Designing a minibinder for a Radical SAM protein from Verrucomicrobiota

Target sequence: MDVSGDGHRHAATTKLEVAMGLETAHPQVLEKLNKRMTLDQFRRAAEFLRKNELALRVFILVKPPFLDETEALLWAKRSIDFAFDCGATVVSLIPTRFGNGALEALAEHGDFFPPKVATLEAALEYGVGLRRGRAFADLWDLQKFADCPACFEQRRARLLEMNLGQAVPARVVCGRCREGLPGNGTSALH

Starting binder: GTEEMLELENDNGIIRRLYISKDEDGNRVVKIITYDKKTGEEREQEVTATPDNPIVRLDLDFD

Co-folded model of the target and the binder:
Amino acid sequence: MDVSGDGHRHAATTKLEVAMGLETAHPQVLEKLNKRMTLDQFRRAAEFLRKNELALRVFILVKPPFLDETEALLWAKRSIDFAFDCGATVVSLIPTRFGNGALEALAEHGDFFPPKVATLEAALEYGVGLRRGRAFADLWDLQKFADCPACFEQRRARLLEMNLGQAVPARVVCGRCREGLPGNGTSALH
Amino acid sequence: GTEEMLELENDNGIIRRLYISKDEDGNRVVKIITYDKKTGEEREQEVTATPDNPIVRLDLDFD
Repeated sequence: MDVSGDGHRHAATTKLEVAMGLETAHPQVLEKLNKRMTLDQFRRAAEFLRKNELALRVFILVKPPFLDETEALLWAKRSIDFAFDCGATVVSLIPTRFGNGALEALAEHGDFFPPKVATLEAALEYGVGLRRGRAFADLWDLQKFADCPACFEQRRARLLEMNLGQAVPARVVCGRCREGLPGNGTSALH
Repeated sequence: GTEEMLELENDNGIIRRLYISKDEDGNRVVKIITYDKKTGEEREQEVTATPDNPIVRLDLDFD
């Protein structure tokens, strides 16, 4: 904390931050999620915050309902781009979790499956690698997304390292689940 | 002094007004007024962003 002695607490290098939920930049999925605000209204709110010198943190769902794993990564990247285009200084990537009843019902119809850890990992890698701001993945209860016990701890450690250091370390390569093989952000396409 | 306001309306007749101002101590105050045109119901939330609570979650979800 830096106080410059002007009688005002000089966290002046620290902007006050407003958090806004985007969820996804996918317009059809956003509509299906019954999102109250359109993408254009989100832009207007973001510009209003910027005009008033408030920092913006944006929450993004990784693999919301109605997307397969490949689409989930694509739209996580597009949502990150949209957030930074709106002036976000921070993006927070939230792996879509069960817990509200609605997602459980969608899963029973085949419309939702939680993301793989590797998908969250690839989305965070993209956000950190852009160097347009800070990107974080929400790692709460991450073991619920694990689909390979051989590499889970390595991927959790890599996610934590990216959160803390805002740099992209070498990818985890796992021979058992084959995640992290060259040229592939997800294995679901192949 | 000056209060900045943004108004958004969704296609279900829900109006949300976001006000940004400063209090007497210079702290940023964010106020959200949500009005439902169909029911006439109004609700208000207000948060003051201070050095001890600098992050204000602005939730435009109507549910």

All structures and outcomes here are computed predictions, and none has been measured in an experiment.

1. What does Phe62Met do in the binder's tail? Predicted affinity stays about the same, so the starting design remains the current lead. Methionine lies against the target's Arg36 as phenylalanine does, which suggests that this contact needs no aromatic ring.

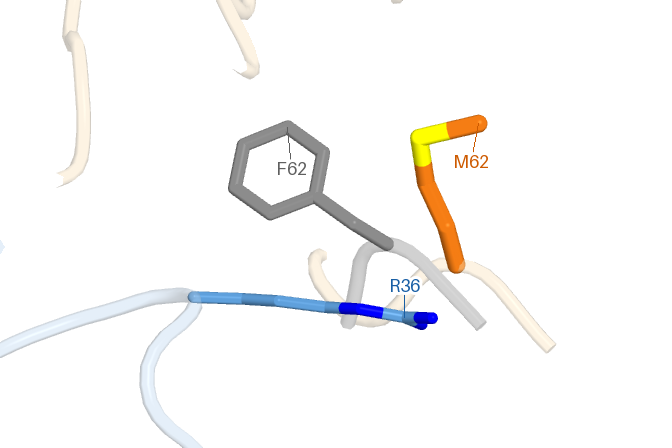
Phe62Met beside target Arg36, with the old side chain in gray, the new one in orange and the target residue in blue. The close-ups each come from a single predicted structure, whose polar contacts are dashed; the discussion ignores those that don't recur across predictions.

2. How does Glu7Ala fare in the binder's first strand? It is disfavored by the calculation and is dropped. Glu7 only grazes the target's Arg44, though their opposite charges may help. The alanine design cannot be placed reliably on the target, so its contacts offer no explanation.

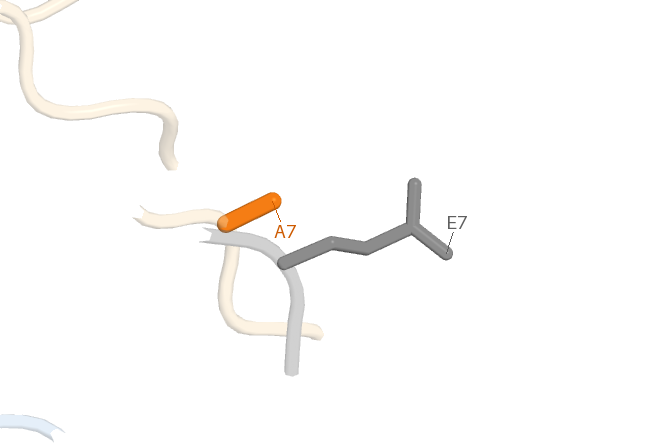
Glu7Ala, with no target residue near enough to be drawn.

3. Does Arg57His, in the binder's fifth strand, make a difference? The calculation finds little, and the current lead stands. Arginine rests on the target's Ala19, which histidine hardly reaches. Binder Ile55 meanwhile gains contact with target Glu17, perhaps compensating.

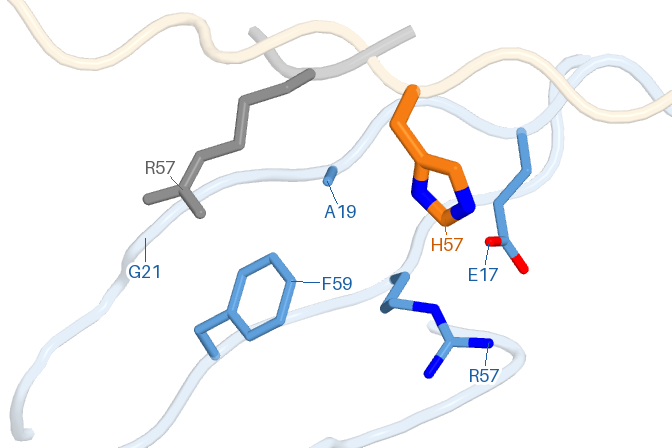
Binder Arg57His with target Glu17, Ala19, Gly21, Arg57 and Phe59.

4. What follows from Asn10Asp in the first strand? This replacement is expected to enhance affinity, and the design becomes the current lead. Asparagine brushes the target's Arg36 and Gln41, and aspartate also brushes Lys35. These contacts are all marginal, but a negative charge plausibly suits the two basic neighbors.

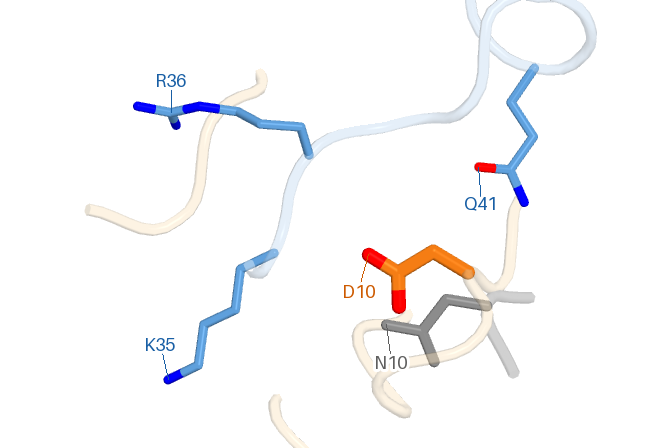
Asn10Asp near target Lys35, Arg36 and Gln41.

5. What about Arg28Met in the third strand? The predicted result is level with the current lead, and arginine stays. Methionine keeps the contact with target Leu54 but gives up a hydrogen bond to the backbone of target Asn52, while binder Val56 leaves target Leu16. That hydrogen bond appears dispensable.

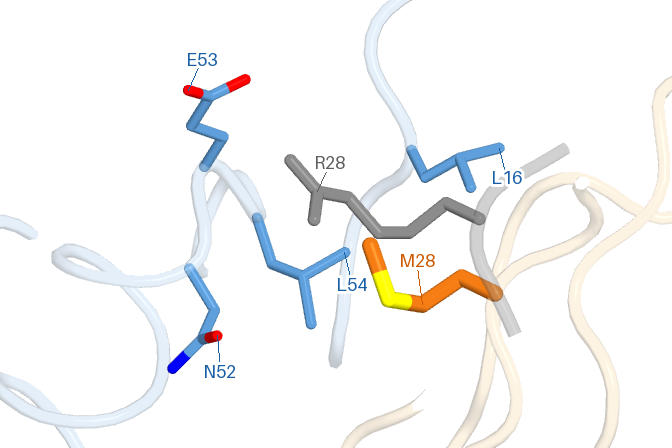
Arg28Met among target Leu16, Asn52, Glu53 and Leu54.

6. How does Ile55Glu/Leu60Phe, in the fifth strand and the tail, compare? The calculation favors the pair, and both join the current lead. Position 55 only skims target Lys15, before and after. Phe60 retains leucine's contacts with target Met20 and Met37 and adds a backbone hydrogen bond with Ala19. Binder Arg57 gains a salt bridge to target Glu17, but trades contact with target Phe59 for the like-charged target Arg57. An aromatic ring may suit the methionines, although neither replacement is tested alone.

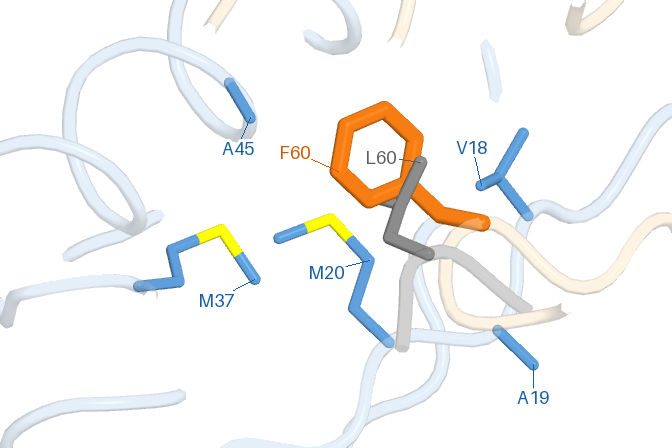
Leu60Phe with target Val18, Ala19, Met20, Met37 and Ala45.

7. What happens with Val47Met/Ala49Leu in the fourth strand? The pair is expected to reduce affinity and is set aside. Both original residues touch target Leu16. Met47 has no lasting contact, while Leu49 meets target Thr14 and Leu16. The binder shifts, and its first strand gains contacts with target Arg36, Met37 and Asn52 but loses packing and a hydrogen bond at Gln41. The added bulk may cause this movement.

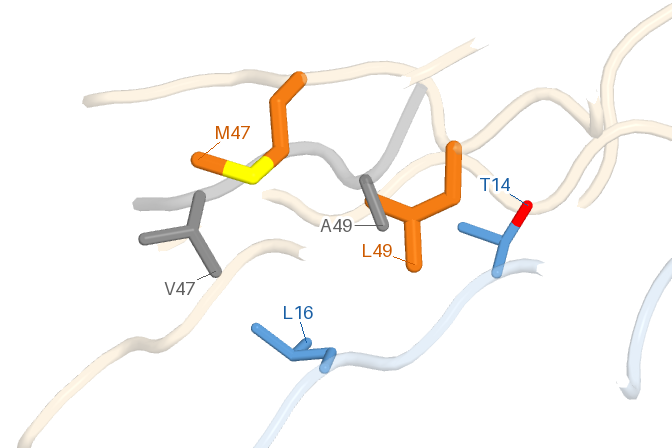
Val47Met/Ala49Leu beside target Thr14 and Leu16.

8. What is the effect of Ile20Val/Leu58Ile, in the second and fifth strands? It is expected to enhance affinity greatly, making this design the current lead. The smaller Val20 stays against target Phe48 and Asn52 but lets go of Leu54. Ile58 preserves the backbone hydrogen bonds with target Glu17 and Ala19 and adds packing against Val18. New hydrogen bonds link binder Asn12 to target Asn34 and binder Arg28 to the backbone of target Thr14. Beta-branched isoleucine generally suits strands and may fit better here, but the credit belongs to the pair.

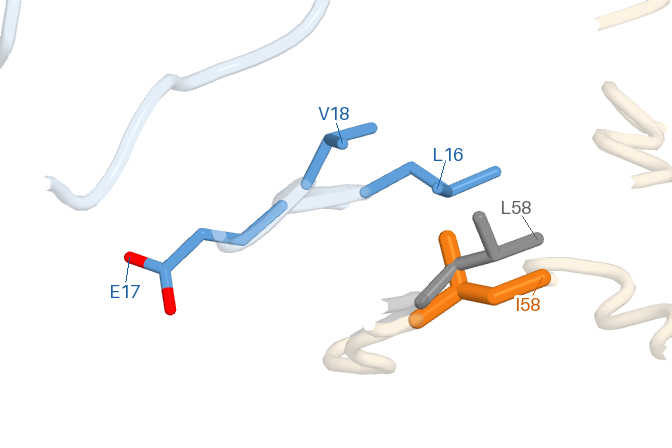
Leu58Ile alongside target Leu16, Glu17 and Val18.

9. Does Asn12Gln/Val30Ala, in a loop and the third strand, alter the prediction? Hardly, and neither replacement is kept. Gln12 loses the hydrogen bond to target Asn34. Ala30 still touches target Leu16 but no longer Leu54, which binder Val20 now reaches, possibly making up for the shorter side chain.

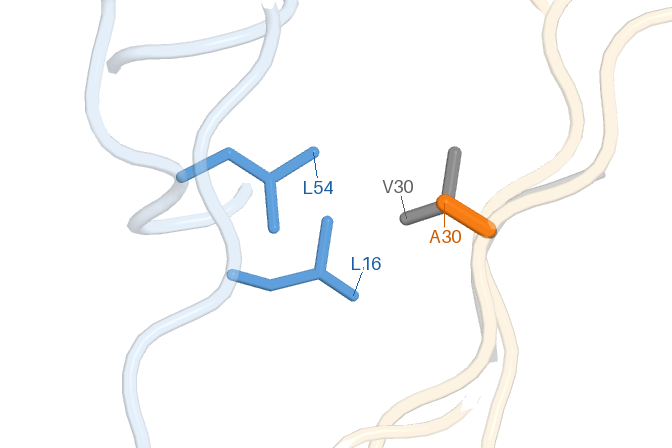
Val30Ala with target Leu16 and Leu54.

10. How does the calculation treat Val47Tyr/Ile58Thr, in the fourth and fifth strands? It strongly disfavors the design, which is discarded. Tyr47 only grazes target Leu16, where valine sits snugly. Thr58 keeps the backbone bonds and the contact with target Val18, but brings a polar hydroxyl to that nonpolar neighbor. Binder Phe60 also loses target Met37. Poorer hydrophobic packing at either replaced position could be responsible.

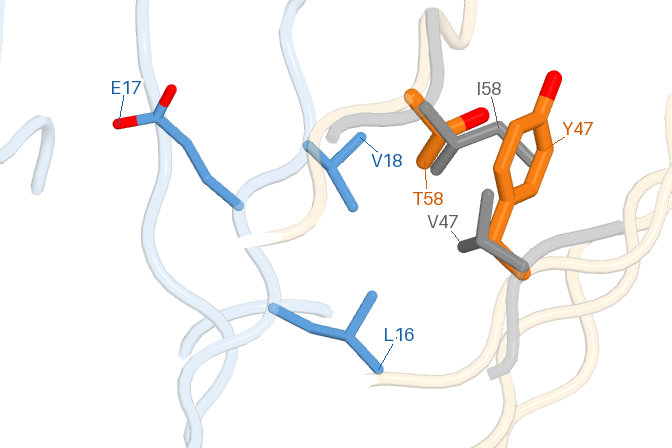
Val47Tyr/Ile58Thr near target Leu16, Glu17 and Val18.

11. What comes of Glu4Lys/Arg28Leu, in the first and third strands? Computed affinity is essentially unchanged, and the current lead stays. Lys4 keeps contact with target Phe48 but loses Asn52. Leu28 exchanges hydrogen bonds to the target backbone at Thr14 and Glu53 for nonpolar contacts with Leu16 and Leu54, perhaps an even trade.

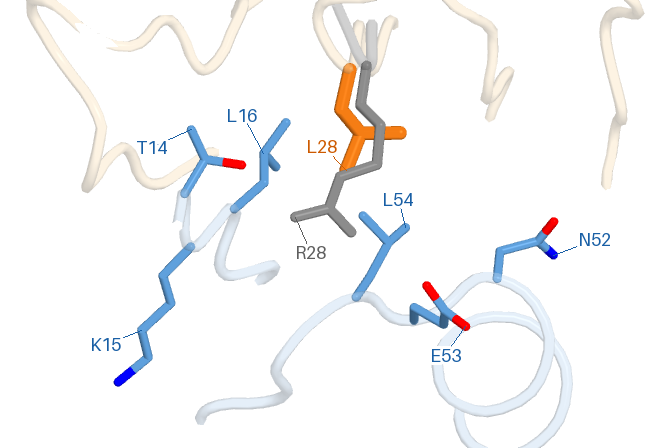
Arg28Leu with target Thr14, Leu16, Glu53, Leu54 and their neighbors.

12. And what does Glu4Lys do alone? It too is neutral in the calculation and is not retained. Lysine again touches target Phe48 without reaching Asn52, and binder Leu18 picks up target Val18. The sign of the charge at binder position 4 seems to matter little.

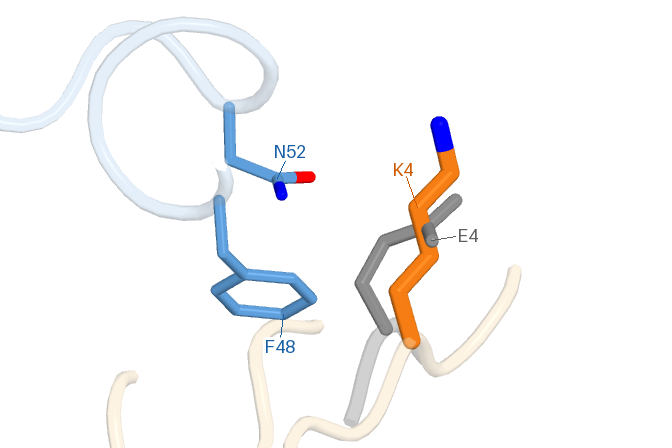
Glu4Lys beside target Phe48 and Asn52.

13. How does Arg16Asp/Ala49Thr fare in the second and fourth strands? No clear change in affinity is expected, so the current lead holds. Asp16 turns a like-charge encounter with target Arg36 into a salt bridge, and Thr49 keeps alanine's contacts with target Thr14 and Leu16. Binder Asp10 also pairs with target Arg36. These gains may be offset, as binder Arg57 loses its salt bridge to target Glu17 and binder Asp63 approaches the negative target Glu23.

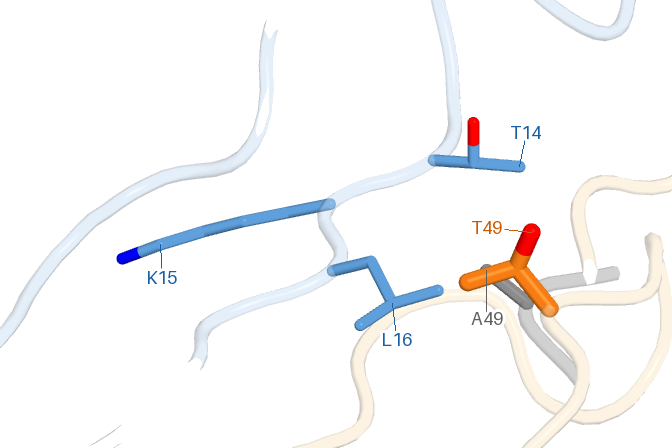
Ala49Thr with target Thr14, Lys15 and Leu16.

14. What does Glu55Tyr/Val56Leu do in the fifth strand? A large reduction in affinity is predicted, and the design is dropped. Position 55 remains peripheral, brushing target Glu17 instead of Lys15. Leu56 still meets target Leu16 and keeps the backbone hydrogen bond with Glu17, but loses the one with Lys15. Weaker strand pairing is a plausible cause, though the two effects cannot be separated.

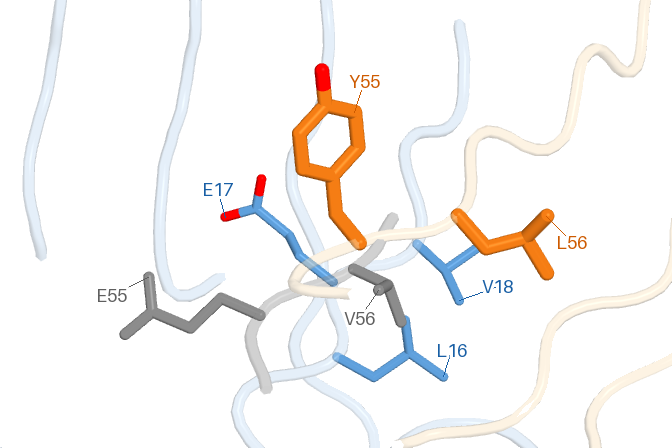
Glu55Tyr/Val56Leu near target Leu16, Glu17 and Val18, with the old binder overlaid on the new pose.

15. What happens with Asp61Tyr/Phe62Gln in the tail? The pair is heavily disfavored by the calculation and is not kept. Tyr61 loses aspartate's hydrogen bond to the backbone of target Gly21 and scarcely reaches Ala19. Phe62 makes a backbone hydrogen bond to target Arg36, whereas Gln62 has no stable partner. Together the replacements seem to loosen the tail.

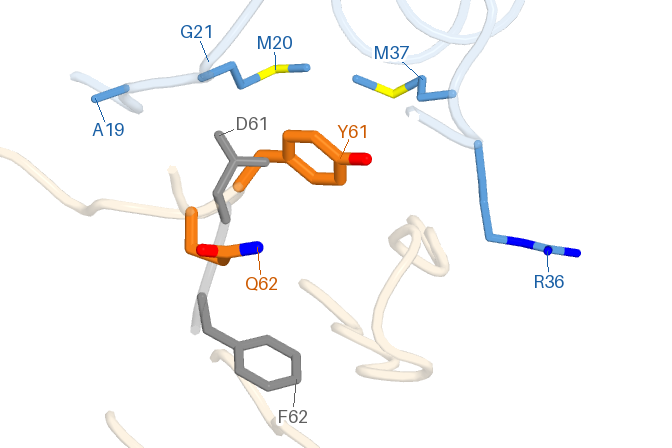
Asp61Tyr/Phe62Gln with target Ala19, Met20, Gly21, Arg36 and Met37.

The best design overall is design 8, which carries Asn10Asp/Ile20Val/Ile55Glu/Leu58Ile/Leu60Phe. The calculation strongly favors it over the start and models its interface with confidence.

Final binder: GTEEMLELEDDNGIIRRLYVSKDEDGNRVVKIITYDKKTGEEREQEVTATPDNPEVRIDFDFD

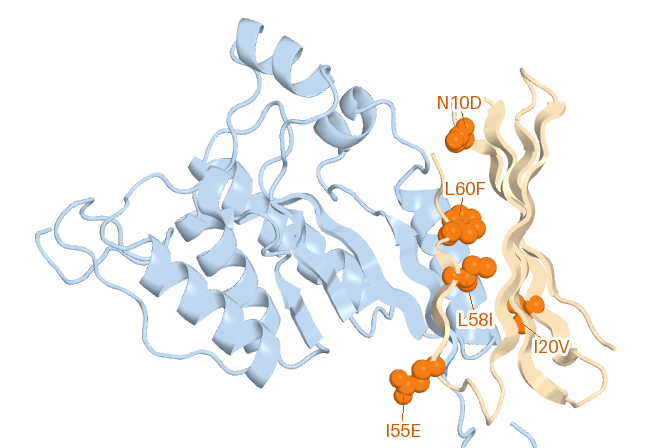
The whole final complex, with the target in pale blue, the binder in pale orange and side chains that differ from the start as orange spheres.

The predictions favor a binder whose Pro54, Val56, Ile58 and Phe60 pair backbone to backbone with the target from Lys15 to Ala19. Nonpolar, beta-branched side chains at binder positions 56 and 58 appear to suit target Leu16 and Val18, as an aromatic ring at 60 appears to suit target Met20 and Met37. Binder Leu6, Leu18 and Val20 cover target Phe48, while the binder's compact Val47 and Ala49 sit against target Leu16. An acidic residue at binder position 10, near target Lys35 and Arg36, is also favored, although the design with extra salt bridges to Arg36 shows no net gain.

Binder positions 4, 28 and 57 tolerate the replacements tried, and 62 accepts methionine. The predictions argue against alanine at 7 and, on evidence from paired replacements only, against extra bulk at 47 or 56, a polar side chain at 58, and changes that cost the tail its hydrogen bonds to target Gly21 and Arg36.